# Fitting a nanobody to a mixed surface on proline racemase

This site on proline racemase posed a problem of mixed chemistry: nonpolar side chains lay among hydroxyls, charged groups and exposed backbone. A binder had to cover the greasy parts while compensating any polar groups it removed from water.

Target sequence: MIYDAENTFLWQKDVASVGTGGIDSDVVYLGKGDAVQPLWLAVTVSAPLSDDATVTVETSEKETMAGKKTLGTFTLAKGERKLAAKLPVGVLGYVRVHVAAASGTLGAAKMNAVLVLDTDL

Starting nanobody: QVQLQESGGGLVQPGGSLRLSCAASGSISSILYMGWYRQPPGKQREWVATIEIGGTTHYADSVKGRFAISRDNAKNTVYLQMNDLKPEDTAVYYCNAGSFFSDSWGQGTQVTVSS

In silico complex, binder last:
Amino acid sequence: MIYDAENTFLWQKDVASVGTGGIDSDVVYLGKGDAVQPLWLAVTVSAPLSDDATVTVETSEKETMAGKKTLGTFTLAKGERKLAAKLPVGVLGYVRVHVAAASGTLGAAKMNAVLVLDTDL
Amino acid sequence: QVQLQESGGGLVQPGGSLRLSCAASGSISSILYMGWYRQPPGKQREWVATIEIGGTTHYADSVKGRFAISRDNAKNTVYLQMNDLKPEDTAVYYCNAGSFFSDSWGQGTQVTVSS
Repeated sequence: MIYDAENTFLWQKDVASVGTGGIDSDVVYLGKGDAVQPLWLAVTVSAPLSDDATVTVETSEKETMAGKKTLGTFTLAKGERKLAAKLPVGVLGYVRVHVAAASGTLGAAKMNAVLVLDTDL
Repeated sequence: QVQLQESGGGLVQPGGSLRLSCAASGSISSILYMGWYRQPPGKQREWVATIEIGGTTHYADSVKGRFAISRDNAKNTVYLQMNDLKPEDTAVYYCNAGSFFSDSWGQGTQVTVSS
């Protein structure tokens, strides 16, 4: 399965050294406003994480993410392999995720984070 | 649906080796990773190893250096080579295949390491 850059925040991202300071994903352009059909944030990891991962959805009117606002924060719990959540309302045009460990580091794994319309994937 | 069929379990002496196989069929295009979990007697299921669609492998610390996971893409089959087996490796081994929203599991194959 190959995911389009237009709907992908992270693809096979090495998160071994991600700590509480976190990392920012690629920026995805969605246009201002919310879709008629809800989009789903889907996150997977290739191995159980060593700590809870917080996944924060951020939005801005600018591709640089200047003036960013937080739309929502979700947790991929330690030991879990998947997180799925509806994309929060209030998109300003550009969106990214910020991924951070709750207290330590996430551990040896690769992470995918994407937007989808269909949860049957 | 993804269907998983495991094989290769059995009884082996400490220090011995076994190779487990897991063949995937059905809706396999959505699979992001395949791997193995195990459930020792009286314990909860624990992760053992993963191979992801891109070929990268990960291992639980308890099996690193002794177990090797691999994939034959032509057969949609994942293997777990288990070397230097210890009594602690005794468990039912389950094949797992995951997509973004679901996991599929095999029925399990028993591995018993006993002298």

All structures and outcomes here were computed, and none was checked by experiment. Numbering runs sequentially along each chain, without an antibody scheme. Every change was made to the binder, and each variant was compared with the current lead, initially the starting nanobody.

## 1. S30G and F100H

S30 in CDR1 had no steady partner, while F100 in CDR3 lay against target Y3, W11, A42, T44, N112 and V114. The prediction for S30G with F100H was greatly reduced binding. No reliable pose emerged. Polar histidine may have suited this largely nonpolar patch poorly, although glycine could also have loosened CDR1.

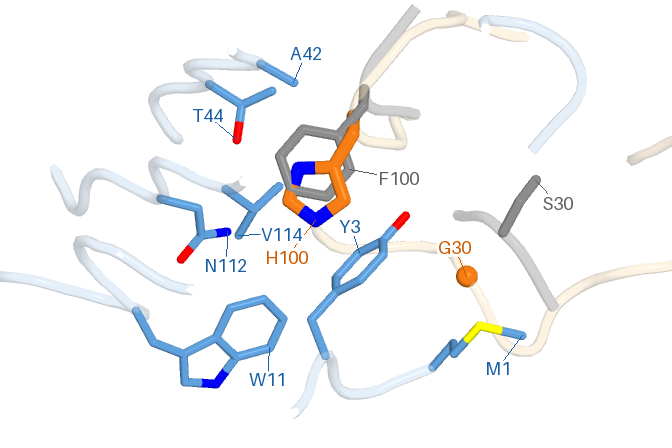
F100H and S30G near target Y3, W11 and V114, with old side chains gray, new ones orange and target residues blue. Only one of the repeated predictions is pictured each time, with dashes for its possible hydrogen bonds; only those that persist from model to model count as bonds in the text.

## 2. D103E

Here D103E was examined, lengthening a CDR3 side chain that formed a salt bridge with target K82. Predicted binding was sharply diminished. The binder could not be placed confidently, suggesting that this lead depended on the bridge's exact geometry.

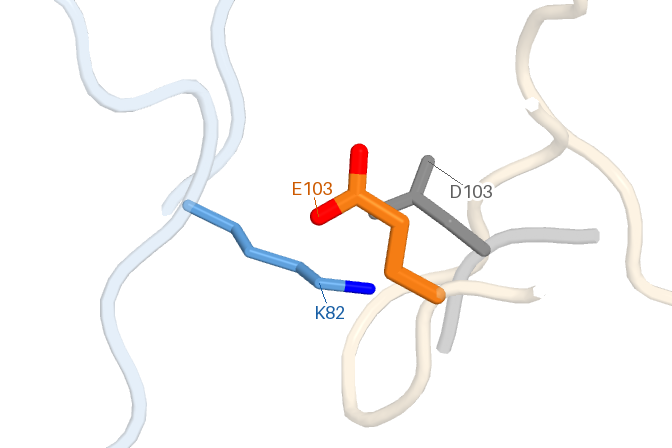
D103E beside target K82.

## 3. S30A and Y33F

S30 lacked a stable contact, but Y33 in CDR1 touched target R81 and hydrogen-bonded to K82. For the S30A, Y33F variant, computed affinity declined steeply. No dependable pose was found. Losing the tyrosine hydroxyl was a plausible cause, though neither change was isolated.

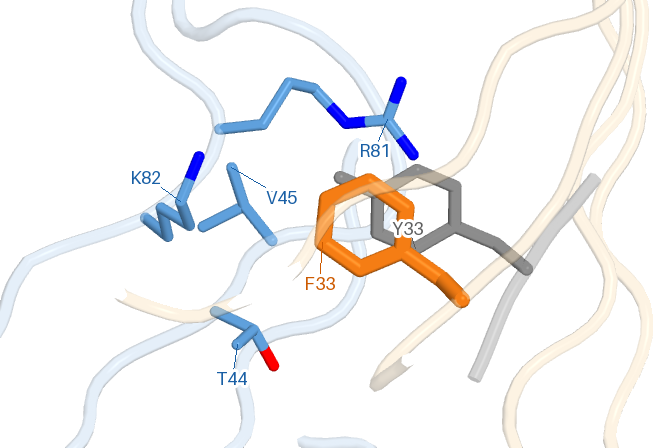
Y33F near target R81 and K82.

## 4. E52D and G98L

E52 in CDR2 hydrogen-bonded to target Q12 and touched S46 and K110; G98 in CDR3 only grazed target K82. Once E52D and G98L were introduced, the modelled interaction strengthened, and both were kept.

D52 merely brushed target Q12, while L98 rested against target R81 and K82. Binder Y33 left those two for target V45, S46 and a hydrogen bond to N112, and binder S99 lost its backbone bond to target K82. Leucine plausibly covered the hydrocarbon stems of the basic residues, but either change could have driven the gain.

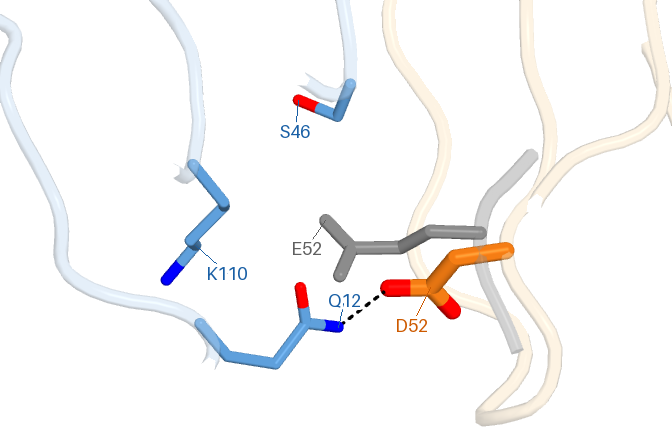
E52D near target Q12, S46 and K110.

## 5. T50S

T50 in CDR2 leaned on target S46 and hydrogen-bonded to its backbone. With T50S in place, the binder roughly matched the current lead in predicted binding, and threonine stayed. Serine preserved the bond without the packing, so the methyl group seemed dispensable.

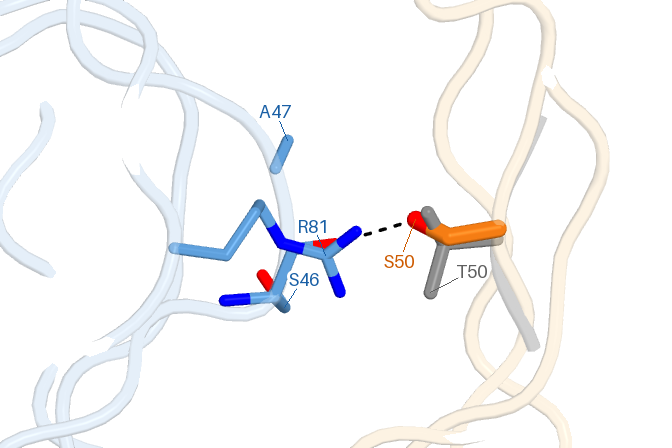
T50S near target S46, A47 and R81.

## 6. F100W

Binder F100 covered target W11, A42, T44, N112 and V114. The prediction for F100W was reduced binding. Tryptophan touched the same residues, and binder F101 even gained target W40, so the contacts did not explain the loss.

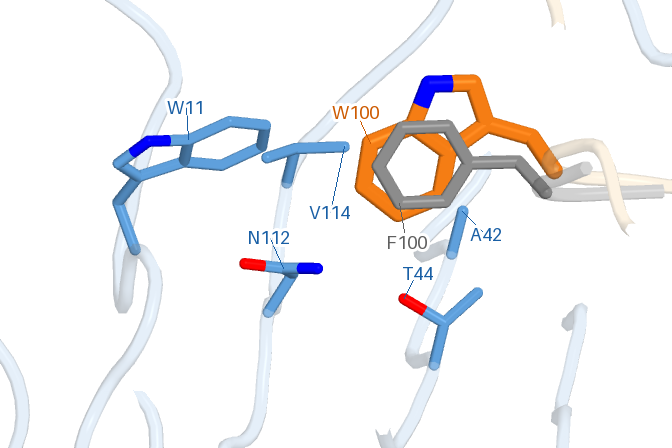
F100W among target W11, A42, T44, N112 and V114.

## 7. L98S

Here L98S was examined, shrinking the side chain lying against target R81 and K82. Predicted binding was diminished. Binder S98 and S99 hydrogen-bonded to target K82, binder D103 formed a salt bridge with it, and binder T56 bonded to target K110. These polar gains apparently could not repay the lost packing, which included binder L32 against target T44.

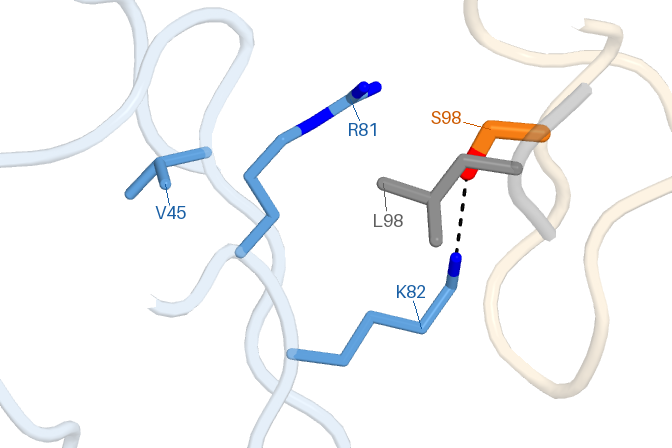
L98S near target V45, R81 and K82.

## 8. F101S

F101 in CDR3 touched target V116 and L121. For the F101S variant, computed affinity held about steady, and the change was not adopted. Serine still reached target L121, suggesting that the ring contributed little in this lead.

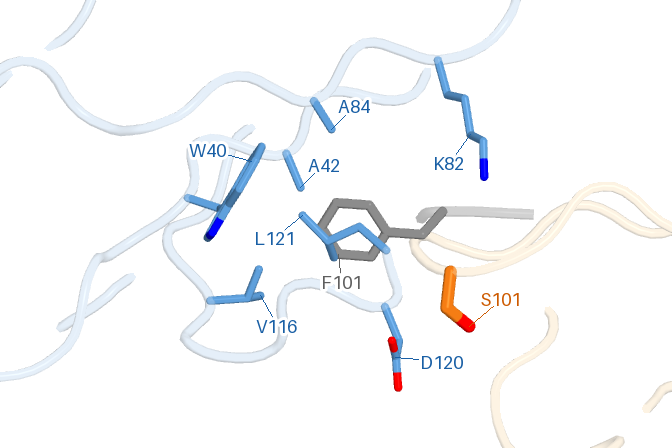
F101S near target W40, V116 and L121.

## 9. L98W and F100L

Binder L98 met target R81 and K82, and binder F100 covered the patch around target W11. Once L98W and F100L were introduced, the modelled interaction weakened. W98 touched target S46 and R81, L100 reached only target Y3, A42 and T44, and binder L32 lost its packing. Excess bulk at 98 or poorer coverage at 100 could have been responsible.

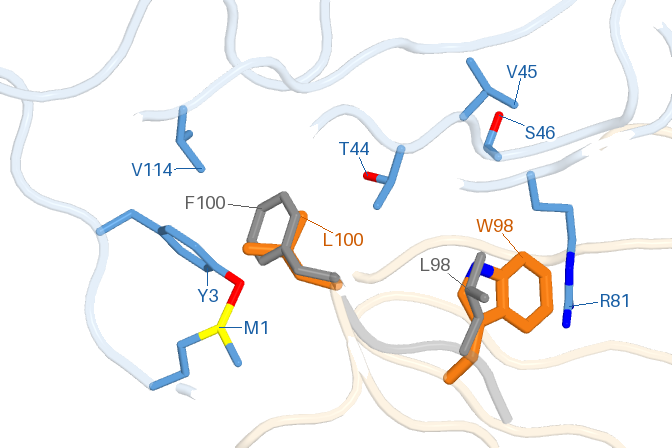
F100L and L98W near target Y3, T44, S46 and R81.

## 10. D52S and F100L

Binder D52 grazed target Q12, while F100 spanned target W11, A42, T44, N112 and V114. With D52S and F100L in place, the binder was predicted to fall far short of the current lead. S52 had no steady partner, and L100 retained only target A42 and V114. The missing ring seemed the likelier cause, though losing the charge might also have mattered.

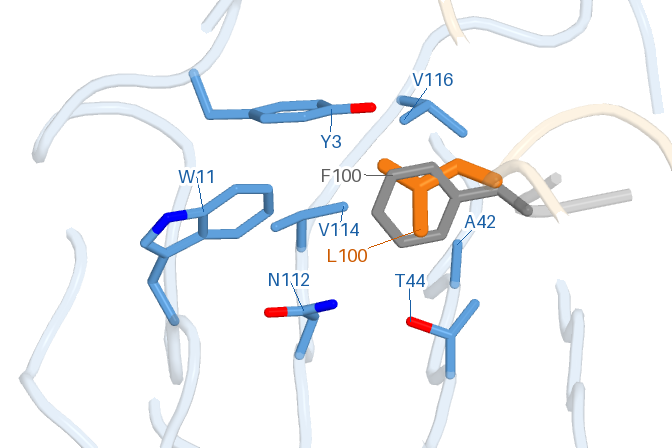
F100L near target W11, A42 and V114.

## 11. L32I and D103E

L32 in CDR1 rested on target T44, and binder D103 now only skimmed target K82. The prediction for L32I with D103E was weaker binding. I32 made glancing contact with target T44 and N112, E103 remained peripheral, and binder Y33 gained a bond to the target S46 backbone. Isoleucine's branch near the backbone may have spoiled the fit, but it was not tested alone.

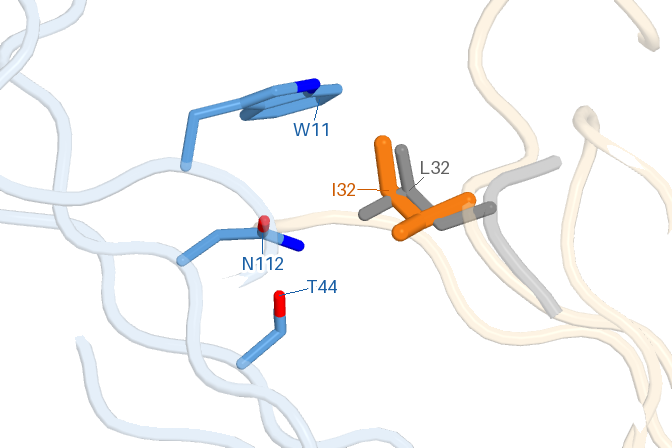
L32I near target W11, T44 and N112.

## 12. L98R and F101L

Here L98R and F101L were examined, replacing the leucine on target R81 and K82 and the ring on target V116 and L121. Predicted binding was greatly diminished, and no trustworthy pose remained. Repulsion between arginine and the basic pair was a reasonable suspect, though F101L may have contributed.

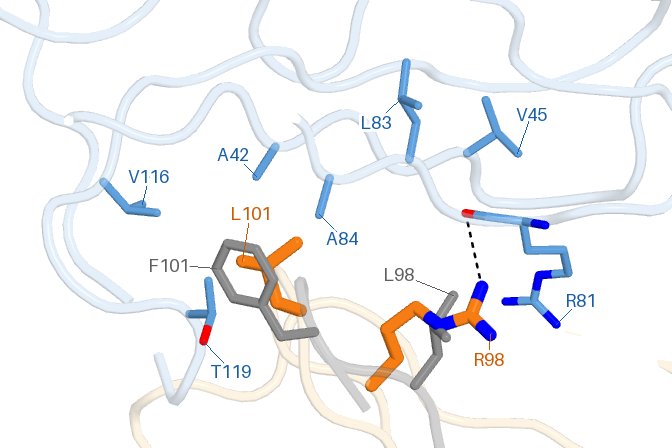
F101L and L98R near target R81, A84 and V116.

## 13. S102H and D103E

S102 and D103 in CDR3 both just brushed target K82. For the S102H, D103E variant, computed affinity improved, and it became the current lead.

H102 hydrogen-bonded to the backbone of target T119 and D120 and lay against D120, while E103 stayed marginal. Binder S99 and F101 gained bonds to the target L121 backbone, and F101 also met target W40. Histidine plausibly helped fasten CDR3 to the target's tail, although the paired changes could not be separated.

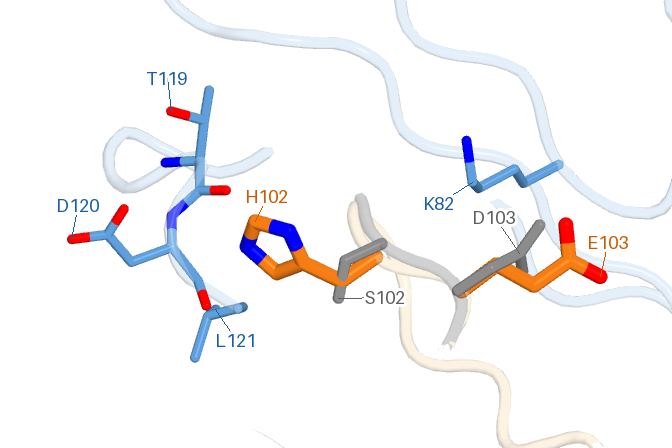
S102H and D103E near target K82, T119, D120 and L121.

## 14. S99Y and F101W

Binder S99 and F101 both bonded to the target L121 backbone, and F101 nestled among target W40, A42, A84, V116, T119 and L121. Once S99Y and F101W were introduced, the modelled interaction weakened.

Both bonds vanished: Y99 found no steady partner, and W101 lay against target K82, L83, A84 and L121, with a backbone bond to K82. Binder L98 left the basic pair, and binder F100 lost target W11. The larger rings probably displaced the loop.

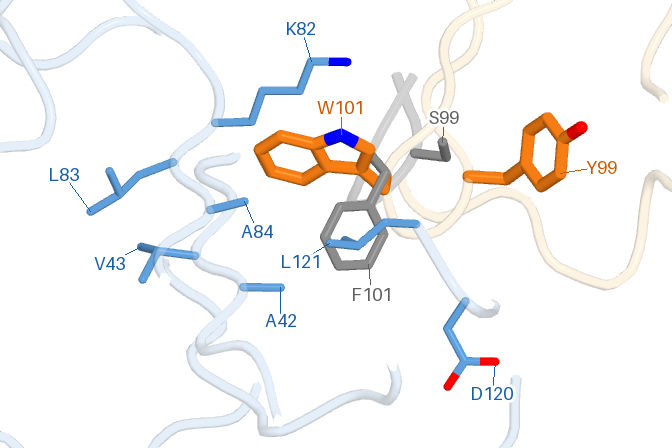
F101W and S99Y near target K82, L83, A84 and L121.

## 15. F100W

Binder F100 now touched target Y3, W11, A42, T44, N112 and V114. With F100W in place, the binder about equalled the current lead in predicted binding, so phenylalanine stayed. Tryptophan exchanged target Y3 for V43 and L121, while binder F101 lost target A42. Together with variant 6, this suggested that tolerance for the larger ring depended on its surroundings.

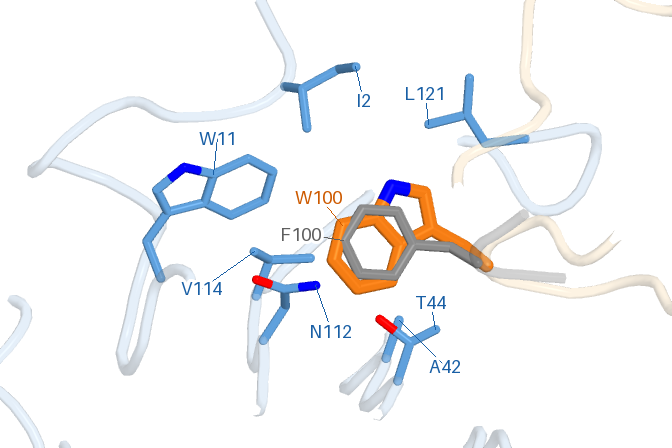
F100W near target W11, A42, V43 and L121.

## 16. H58W

H58 in CDR2 hydrogen-bonded to target S46 and touched A47. The prediction for H58W was enhanced binding, and the change was carried forward. Tryptophan kept the bond and now rested on target S46 and K110. Its indole probably helped by combining a hydrogen-bond donor with a broad face for the lysine's hydrocarbon stem.

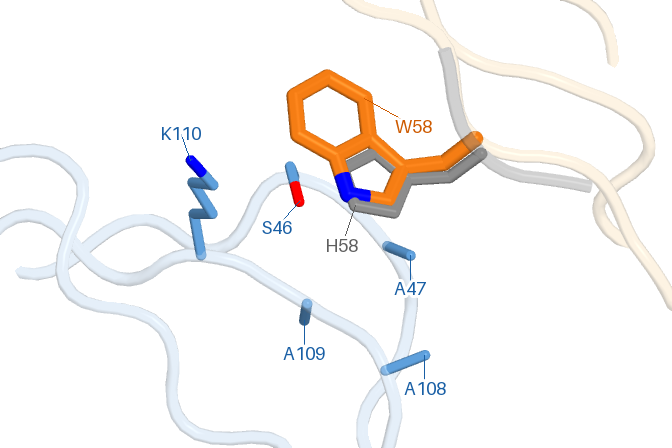
H58W near target S46, A47 and K110.

## 17. Y33Q

Here Y33Q was examined, replacing a tyrosine that lay on target V45 and S46 and bonded to N112. Predicted binding was severely diminished. Glutamine made only a hydrogen bond to the target V45 backbone. New contacts elsewhere, with target R81, A108 and K110, apparently could not replace the ring's packing and reach.

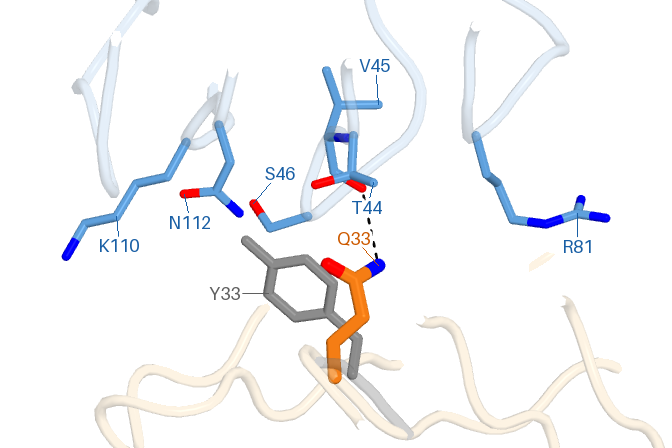
Y33Q near target V45, S46 and N112.

## 18. I53R and L98D

I53 in CDR2 had no lasting contact, while L98 covered target R81 and K82. For the I53R, L98D variant, computed affinity declined.

R53 remained unengaged. D98 formed salt bridges with both basic residues and binder E103 with target K82, but binder Y37 lost its bond to target R81. Stripping water from the charges may have cost more than pairing returned, although an effect of I53R could not be excluded.

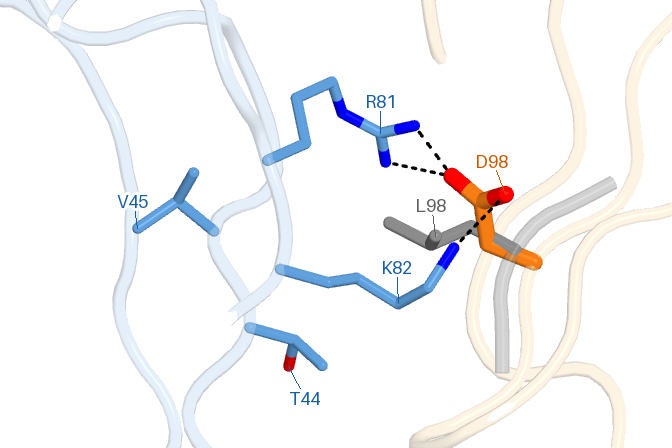
L98D near target R81 and K82.

## What the target favored

The best design was variant 16, carrying E52D, H58W, G98L, S102H and D103E. It had a confidently modelled interface and was predicted to bind far better than the start.

Final sequence: QVQLQESGGGLVQPGGSLRLSCAASGSISSILYMGWYRQPPGKQREWVATIDIGGTTWYADSVKGRFAISRDNAKNTVYLQMNDLKPEDTAVYYCNALSFFHESWGQGTQVTVSS

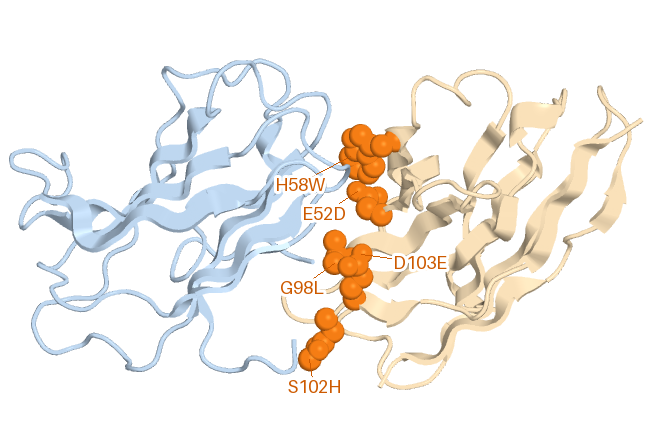
The final complex, with the target pale blue, the binder pale orange and side chains that differ from the start as orange spheres.

The predictions favored packing supported by hydrogen bonds: phenylalanine at binder position 100 on the patch around target W11, tyrosine at 33 reaching target N112, tryptophan at 58 against target S46 and K110, and leucine at 98 across target R81 and K82. Binder S99, F101 and H102 held the target's tail through its backbone, although the F101 ring had been dispensable in an earlier lead. Either small hydroxyl residue served at 50.

They disfavored glutamine at 33 and serine at 98, and gave no reward for enlarging 100. Paired changes also cautioned against charge at 98, smaller or more polar residues at 100, and extra bulk at 99 and 101. Added polar contacts did not make up for lost packing in these models.